The target was the NIF system FeS cluster assembly NifU N-terminal domain-containing protein: MFSETVIEYAYNPRNMGELSDADGVGKITGSCGDTVQIQIRVEDERISESRFMTDGCGTSIACGSMLTEMITDKTIDEALAITSEDLLRSLGGLPEENVHCTVLAVDVLREAIADYRELRSNKQT

The starting design was an 86-residue minibinder: RPSLLSVEALREALKRAREQIKNLDISDEERRELEDKTDELIENVTFEDIMEGKALAMLEEDEDGNPIIVVSVRHGGKVFEFILRQ

Co-folded model of the target and the binder:
Amino acid sequence: MFSETVIEYAYNPRNMGELSDADGVGKITGSCGDTVQIQIRVEDERISESRFMTDGCGTSIACGSMLTEMITDKTIDEALAITSEDLLRSLGGLPEENVHCTVLAVDVLREAIADYRELRSNKQT
Amino acid sequence: RPSLLSVEALREALKRAREQIKNLDISDEERRELEDKTDELIENVTFEDIMEGKALAMLEEDEDGNPIIVVSVRHGGKVFEFILRQ
């Protein structure tokens, strides 16, 4: 059974799309074949805006929607502290066969943040 | 704003996507398999199939802001996308 939150976020995605001039981008294709991308915009070490894309799983859409909402206005350190368990709990749980979607989404977020930190370092030369 | 389509709307979108399979650059065998899978989905697709990613449809916008429907069908470890305009 999927929670009401998962159903709502799958059918009414939050922050799904692309972000022009993103400050960091993460993109991972998981072992299941699903690809998730997260883009972030950072202002004063806070995530001012984020977008996600995924290629065809309602659960991944729900995960991306929830995670991008959780990180809005958070500092980079606060966003890095979010675990896949935090995401799973915020969604109200998932069937066991779908839990891997939370791990993938958090991994993508961490890659986007790492990308931001690398790009910022290069620009501050 | 992208939005996921209901099972009923997905079924109708799959019928339209079915007609585009002939245009894919894939082998005849893979085409037949995809056609068979899509025909099965048109008859039997469920909410659970959408959540597991077997098939879904998103209402989106193209680069000019025009509404499009992007249908995704998972088969053979691949995701096949079909863009439906209008």

The site combined a largely nonpolar patch near the target's N-terminus (F2, I7, A10, Y11 and M16) with a loop running through D55, G56 and C57 into a helix at G58 and T59. The target's acidic D34 and E97 lay nearby. All structures and binding effects described here were predicted by computation, and none was measured.

The binder's third helix placed F47, I50 and M51 on this surface, with E52 near target E97. From the binder's N-terminal loop, P2 and L4 reached the nonpolar patch. Its first strand set L56 against target G56 and C57 and M58 against target M16, while its second strand paired R74 with target D34. Each mutant was made from, and compared with, the best design at that point, called the parent.

The I50W mutant was predicted to bind much more weakly than the parent. I50 had formed a backbone-to-backbone hydrogen bond with target G58, whereas the mutant could not be placed reliably on the target. Tryptophan has the same backbone groups, so its bulk may have prevented the close approach that this bond requires.

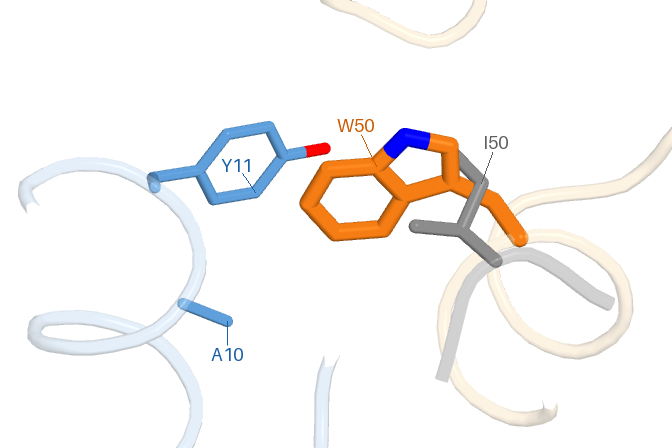
I50W is shown near target A10 and Y11, with the old side chain in gray, the new one in orange and target residues in blue. Only one of the repeated predictions is pictured each time, with dashes for its possible hydrogen bonds; some don't hold up in repeat predictions, and the text doesn't count them.

F47Y was expected to reduce affinity. The parent's phenylalanine lay against target F2, I7 and Y11, and no dependable binding geometry emerged with tyrosine. The two differ only by a hydroxyl group, which may have been costly to strip of water in such nonpolar surroundings.

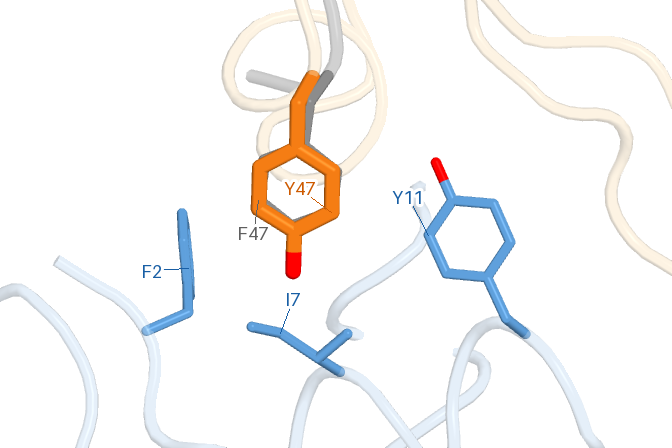
F47Y is shown with target F2, I7 and Y11.

L4W gave a far poorer predicted binder. Leucine had rested on target A10 and Y11, but the mutant's position on the target was uncertain. Alanine lets a neighbor come close to the helix that carries it, and a broad, rigid indole probably could not fit the space that leucine had used.

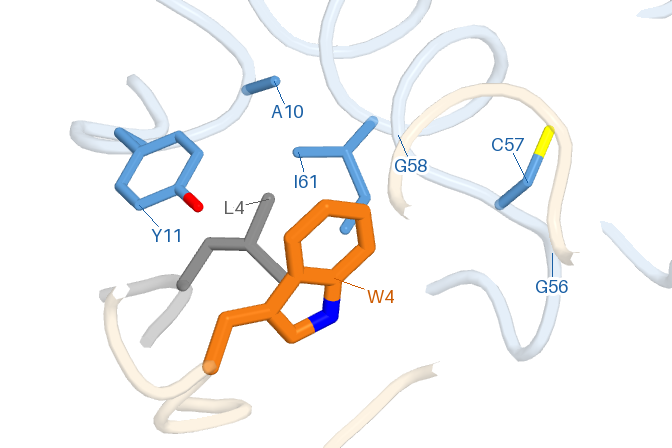
L4W is shown among target A10, Y11, G56, C57, G58 and I61.

With M51L, predicted binding became much weaker. M51 had contacted target F2, A10 and G58 while its backbone hydrogen-bonded to target T59. The mutant yielded no trustworthy complex. Since leucine is also hydrophobic, the loss suggested a need for methionine's particular shape, a flexible, unbranched chain able to thread between neighbors.

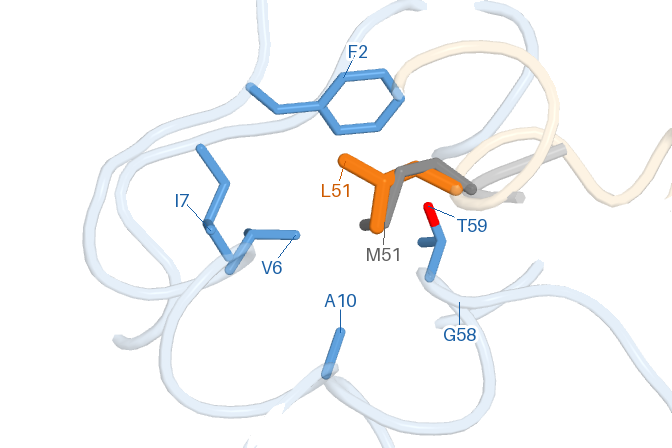
M51L is shown with target F2, V6, I7, A10, G58 and T59.

The R74K mutant was a poorer predicted binder. Arginine had made a salt bridge with target D34, and with lysine the binding mode was left unresolved. Charge alone was apparently insufficient, perhaps because arginine reaches farther and its flat guanidinium group can engage both oxygens of a carboxylate.

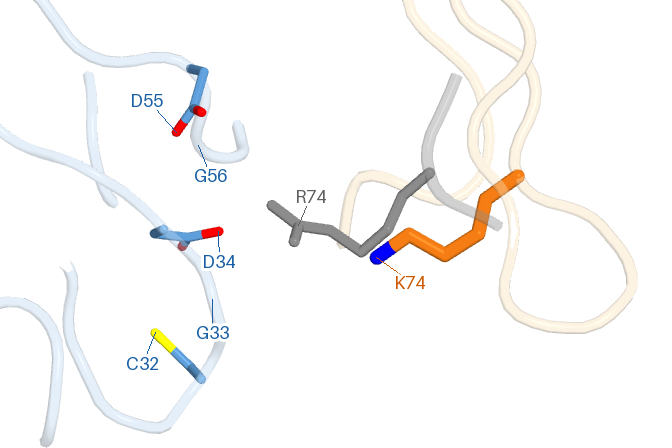
R74K is shown beside target C32, G33, D34, D55 and G56.

P2I was expected to reduce affinity greatly. Proline had lain against target M16, whereas the mutant had no well-defined placement. Isoleucine offers ample nonpolar surface but lacks the ring that restrains proline's backbone, so the binder's N-terminal loop may have lost a useful shape.

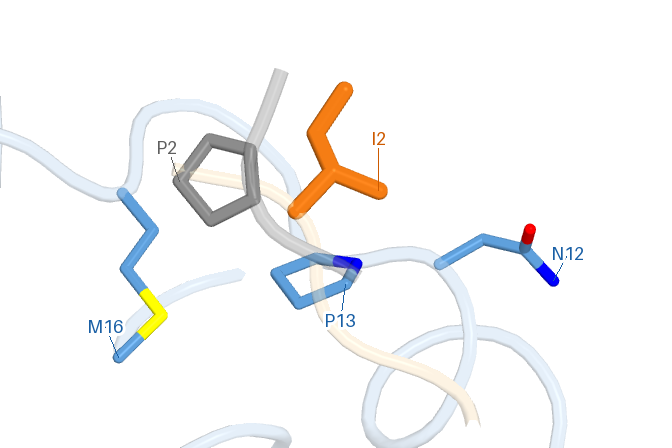
P2I is overlaid on the parent's pose, near target N12, P13 and M16.

The substitution M51T produced a much poorer predicted binder. No reliable arrangement replaced methionine's contacts with target F2, A10, G58 and T59. Threonine is short, polar and branched next to the backbone, so it probably could not span this patch and may also have unsettled the binder's helix.

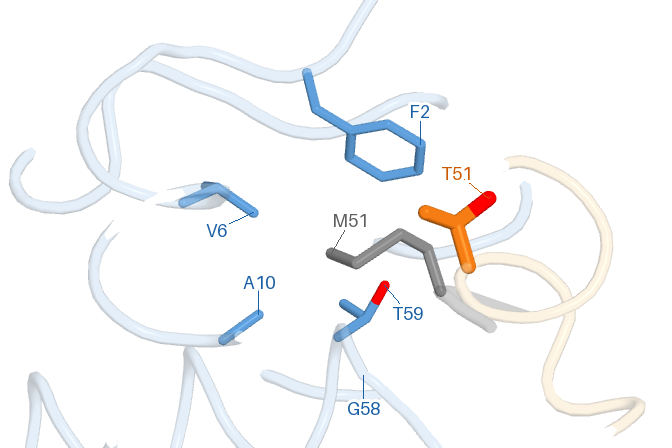
M51T is overlaid on the parent's pose, with target F2, V6, A10, G58 and T59.

L4F was predicted to bind far more weakly. The parent's fit against target A10 and Y11 gave way to a complex too uncertain to interpret. Together with L4W, this suggested that the space suited a compact aliphatic group better than an aromatic ring.

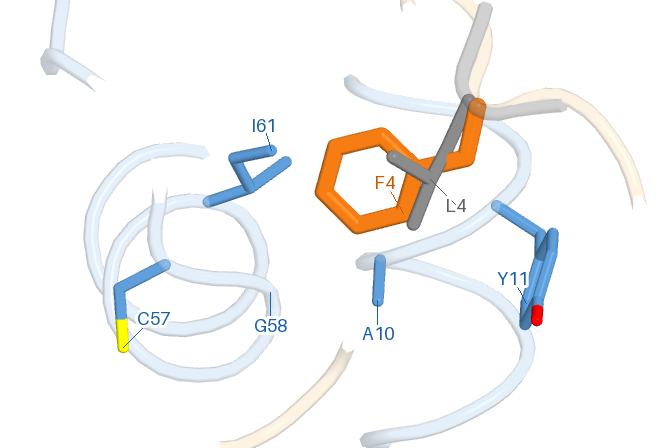
L4F is overlaid on the parent's pose, among target A10, Y11, C57, G58 and I61.

S72R was expected to enhance affinity. Serine, on the binder's second strand, had only grazed target D55, whereas arginine was long enough to lie against it. A positive charge beside this acidic residue plausibly added to the benefit, although no salt bridge was seen. The S72R mutant became the parent.

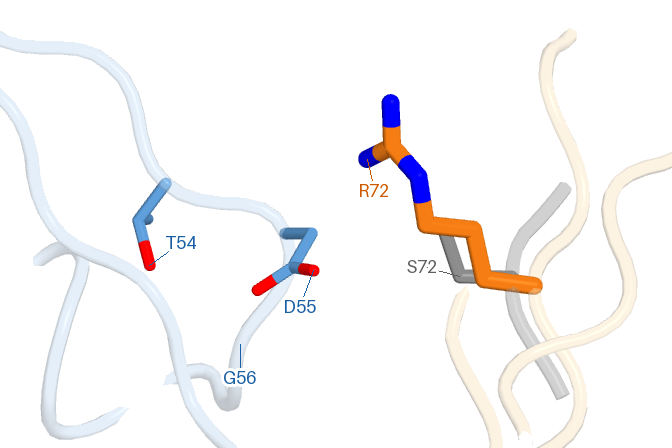
S72R is shown with target T54, D55 and G56.

P2W left predicted affinity about the same. Tryptophan kept proline's contact with target M16 and also reached target M53. Proline was therefore not indispensable, and the indole's extra reach may have repaid a loss of loop rigidity in a way that isoleucine, tested in the earlier parent, could not. The parent kept P2.

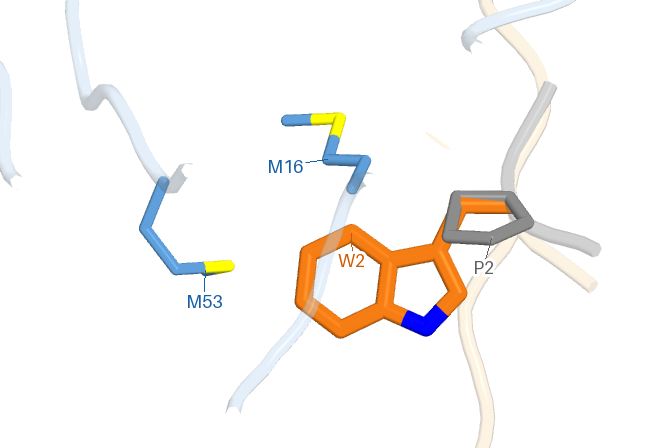
P2W is shown with target M16 and M53.

The E60M mutant was predicted to bind more tightly. Glutamate, on the binder's first strand, had made no consistent contact with the target, and methionine only brushed target M53. So light a touch did not readily explain the gain, though removing a negative charge near an acidic site may have helped. The parent now carried S72R+E60M.

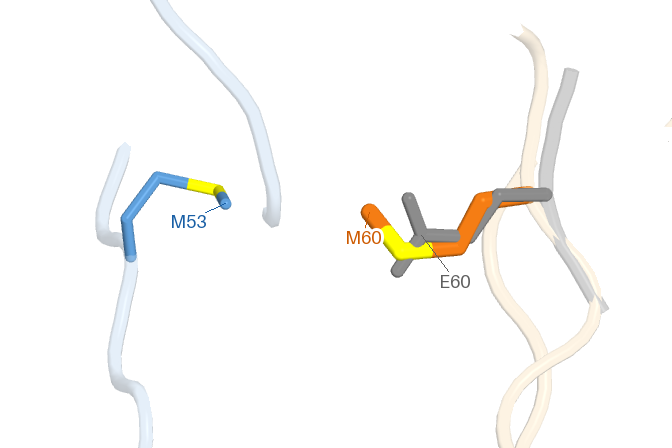
E60M is shown near target M53.

L56F made a much poorer predicted binder. Leucine had contacted target C57 in this parent, and phenylalanine covered both G56 and C57. New hydrogen bonds joined the backbone of binder L5 to target Y11 and binder R72 to the backbone of target D55. However, binder I50 lost its backbone bond to target G58, and binder M58 left target M16. The ring seemed to have shifted the binder, at a cost the new contacts did not cover.

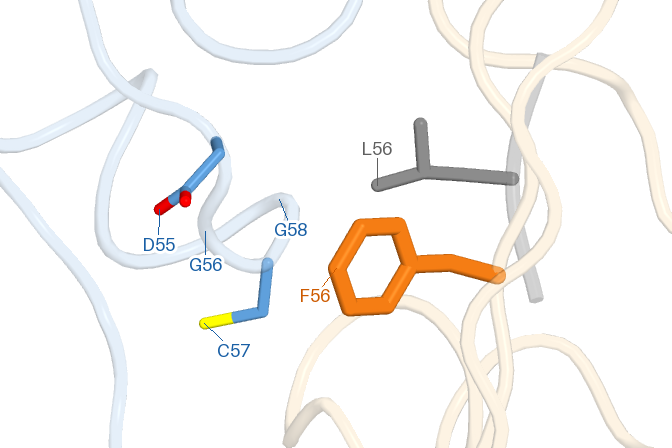
L56F is shown beside target D55, G56, C57 and G58.

P2N was expected to reduce affinity. Where proline had sat against target M16, asparagine only skimmed P13 and M16, and binder M58 lost contact with target I61. A small polar amide presumably offered neither proline's rigidity nor tryptophan's broad surface.

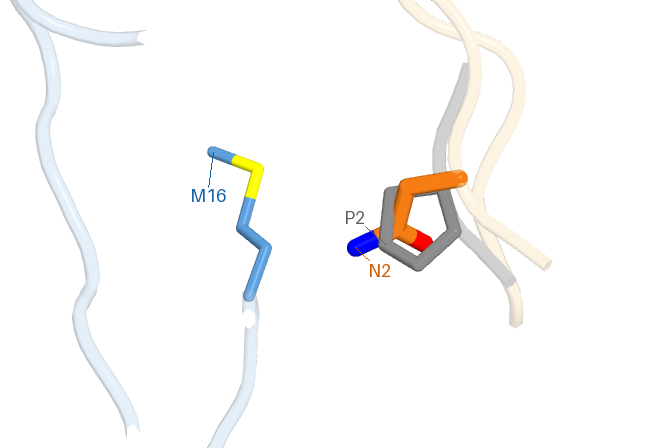
P2N is shown with target M16.

The G53N mutant was predicted to bind much more weakly. Glycine, in the loop after the binder's third helix, had made only glancing contact with target C57. Asparagine lay against target G56 and C57 and hydrogen-bonded to target D34, so the contacts did not account for the loss. Possibly the loop depended on glycine's small size or backbone freedom.

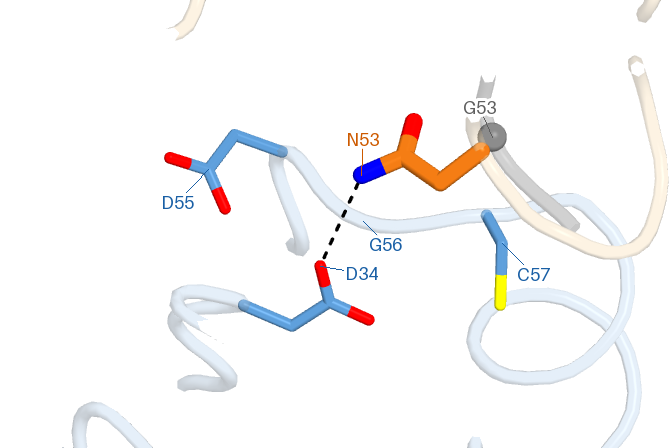
G53N is shown with target D34, D55, G56 and C57.

E52R made no appreciable difference to predicted binding. Glutamate had stood close to the like charge of target E97, while arginine formed a salt bridge with it and lay against both E97 and target F2. The costs of desolvating the charges and ordering a long side chain may have canceled that apparent advantage. The substitution was not retained.

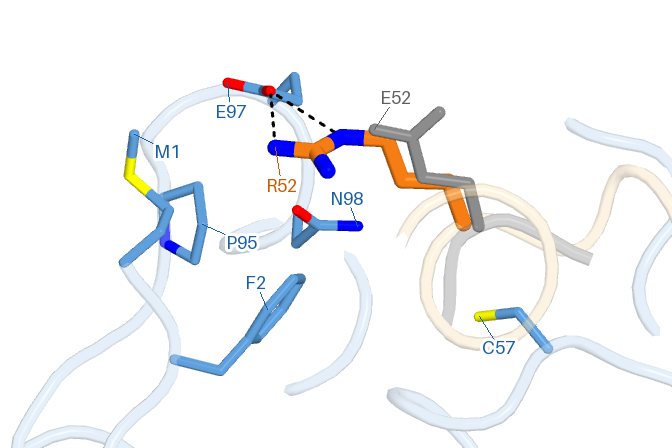
E52R is shown among target M1, F2, C57, P95, E97 and N98.

R72V was expected to reduce affinity sharply. Arginine's contact with target D55 disappeared, and valine found no lasting partner. Binder R74 gained a hydrogen bond to the backbone of target D55, but binder M58 parted from target I61. Although valine generally suits a strand, it probably lacked, like the original serine, the reach and charge useful here.

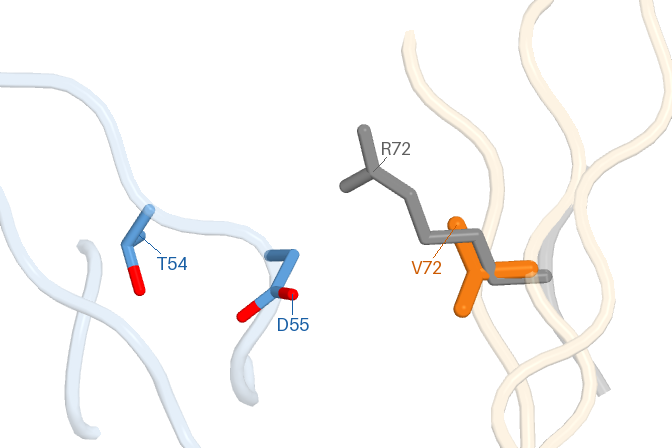
R72V is shown beside target T54 and D55.

E52N yielded a better predicted binder. The neutral amide removed the like-charge pairing with target E97 and formed a hydrogen bond with target N98. Arginine had also removed that pairing, without benefit, so the fit of a short polar side chain to N98 may have mattered as well. E52N was carried forward.

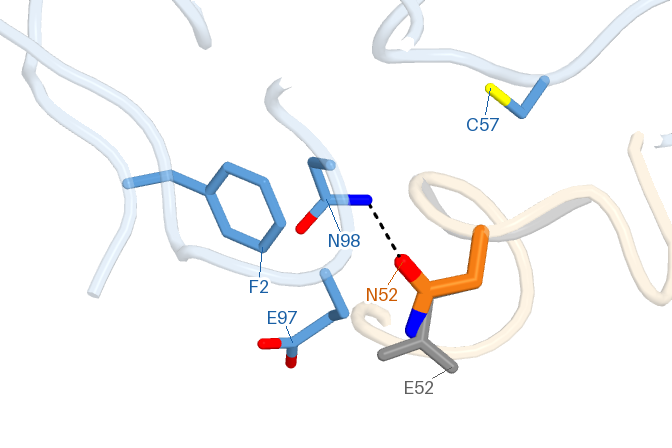
E52N is shown with target F2, C57, E97 and N98.

The F47L mutant was predicted to bind more weakly. Leucine retained the contacts with target I7 and Y11 but no longer reached target F2. Elsewhere, binder M51 met target I7 and the backbone of binder L5 hydrogen-bonded to target Y11, while binder E48 came close to the like charge of target E97. Taken with F47Y, the result pointed to a preference for a fully nonpolar ring wide enough to span the patch.

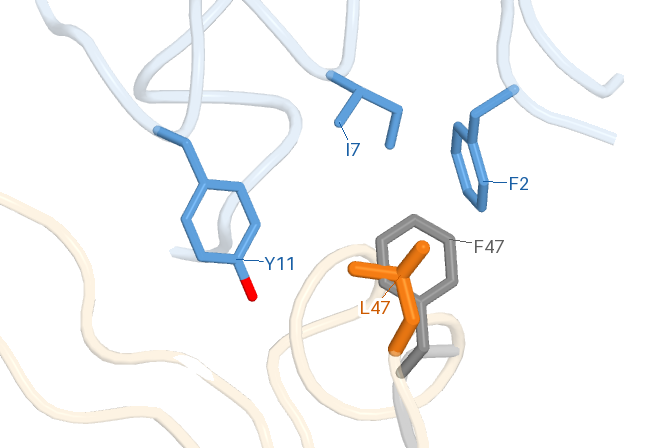
F47L is shown with target F2, I7 and Y11.

With L4G, a large reduction in affinity was expected. Glycine preserved the backbone hydrogen bond that L4 made to target Y11 in this parent, but lost the side-chain packing against A10 and Y11. Binder M58 also exchanged target I61 for P13. An unfilled space and a looser loop were likely causes, and the aromatic mutants had already suggested an upper limit on size here.

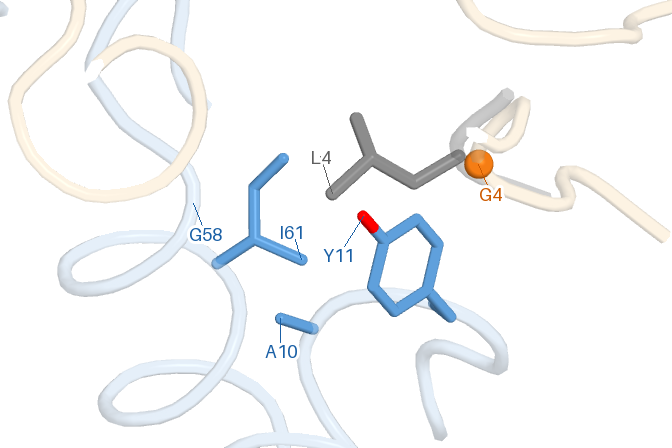
L4G is shown among target A10, Y11, G58 and I61.

The best design overall carried S72R+E60M+E52N and was predicted to bind far more tightly than the starting design, with a confidently modeled interface. Its sequence was: RPSLLSVEALREALKRAREQIKNLDISDEERRELEDKTDELIENVTFEDIMNGKALAMLMEDEDGNPIIVVRVRHGGKVFEFILRQ

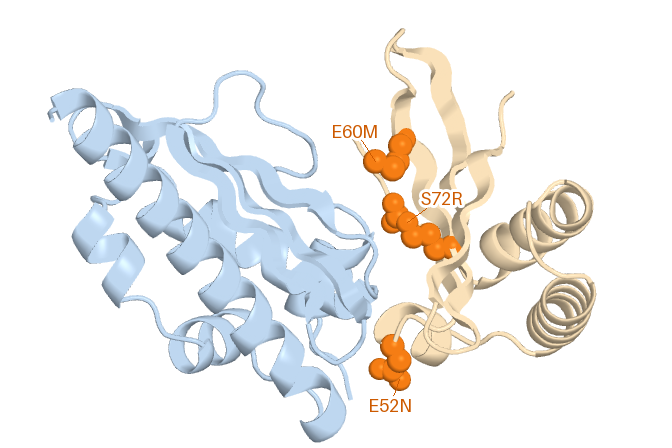
The final complex is shown with the target in pale blue, the binder in pale orange and the side chains that differ from the start as orange spheres.

Against this target, the predictions favored a closely fitted nonpolar center. On the binder, that meant leucine at position 4 against target A10 and Y11, phenylalanine at 47 across target F2, I7 and Y11, methionine at 51 against target F2, A10 and G58, and leucine at 56 on target C57. The backbones of binder L4, I50 and M51 hydrogen-bonded to target Y11, G58 and T59, respectively. Binder M58 and P2 covered target M16, with tryptophan an acceptable alternative to the proline.

Around that center, the predictions favored arginine at binder position 74 for the salt bridge to target D34, and at 72, where it lay against target D55 and, in the final design, hydrogen-bonded to the backbone of T54. They also preferred neutral residues to glutamate at two binder positions: asparagine at 52, paired with target N98, and methionine at 60, for less evident reasons. They disfavored aromatic bulk at binder positions 4, 50 and 56, glycine at 4, tyrosine or leucine at 47, branched replacements for M51, shorter replacements for either arginine, isoleucine or asparagine at 2, and asparagine in place of G53. Added contacts alone were an unreliable guide to predicted affinity, and the substitutions that helped all left the central nonpolar residues unchanged.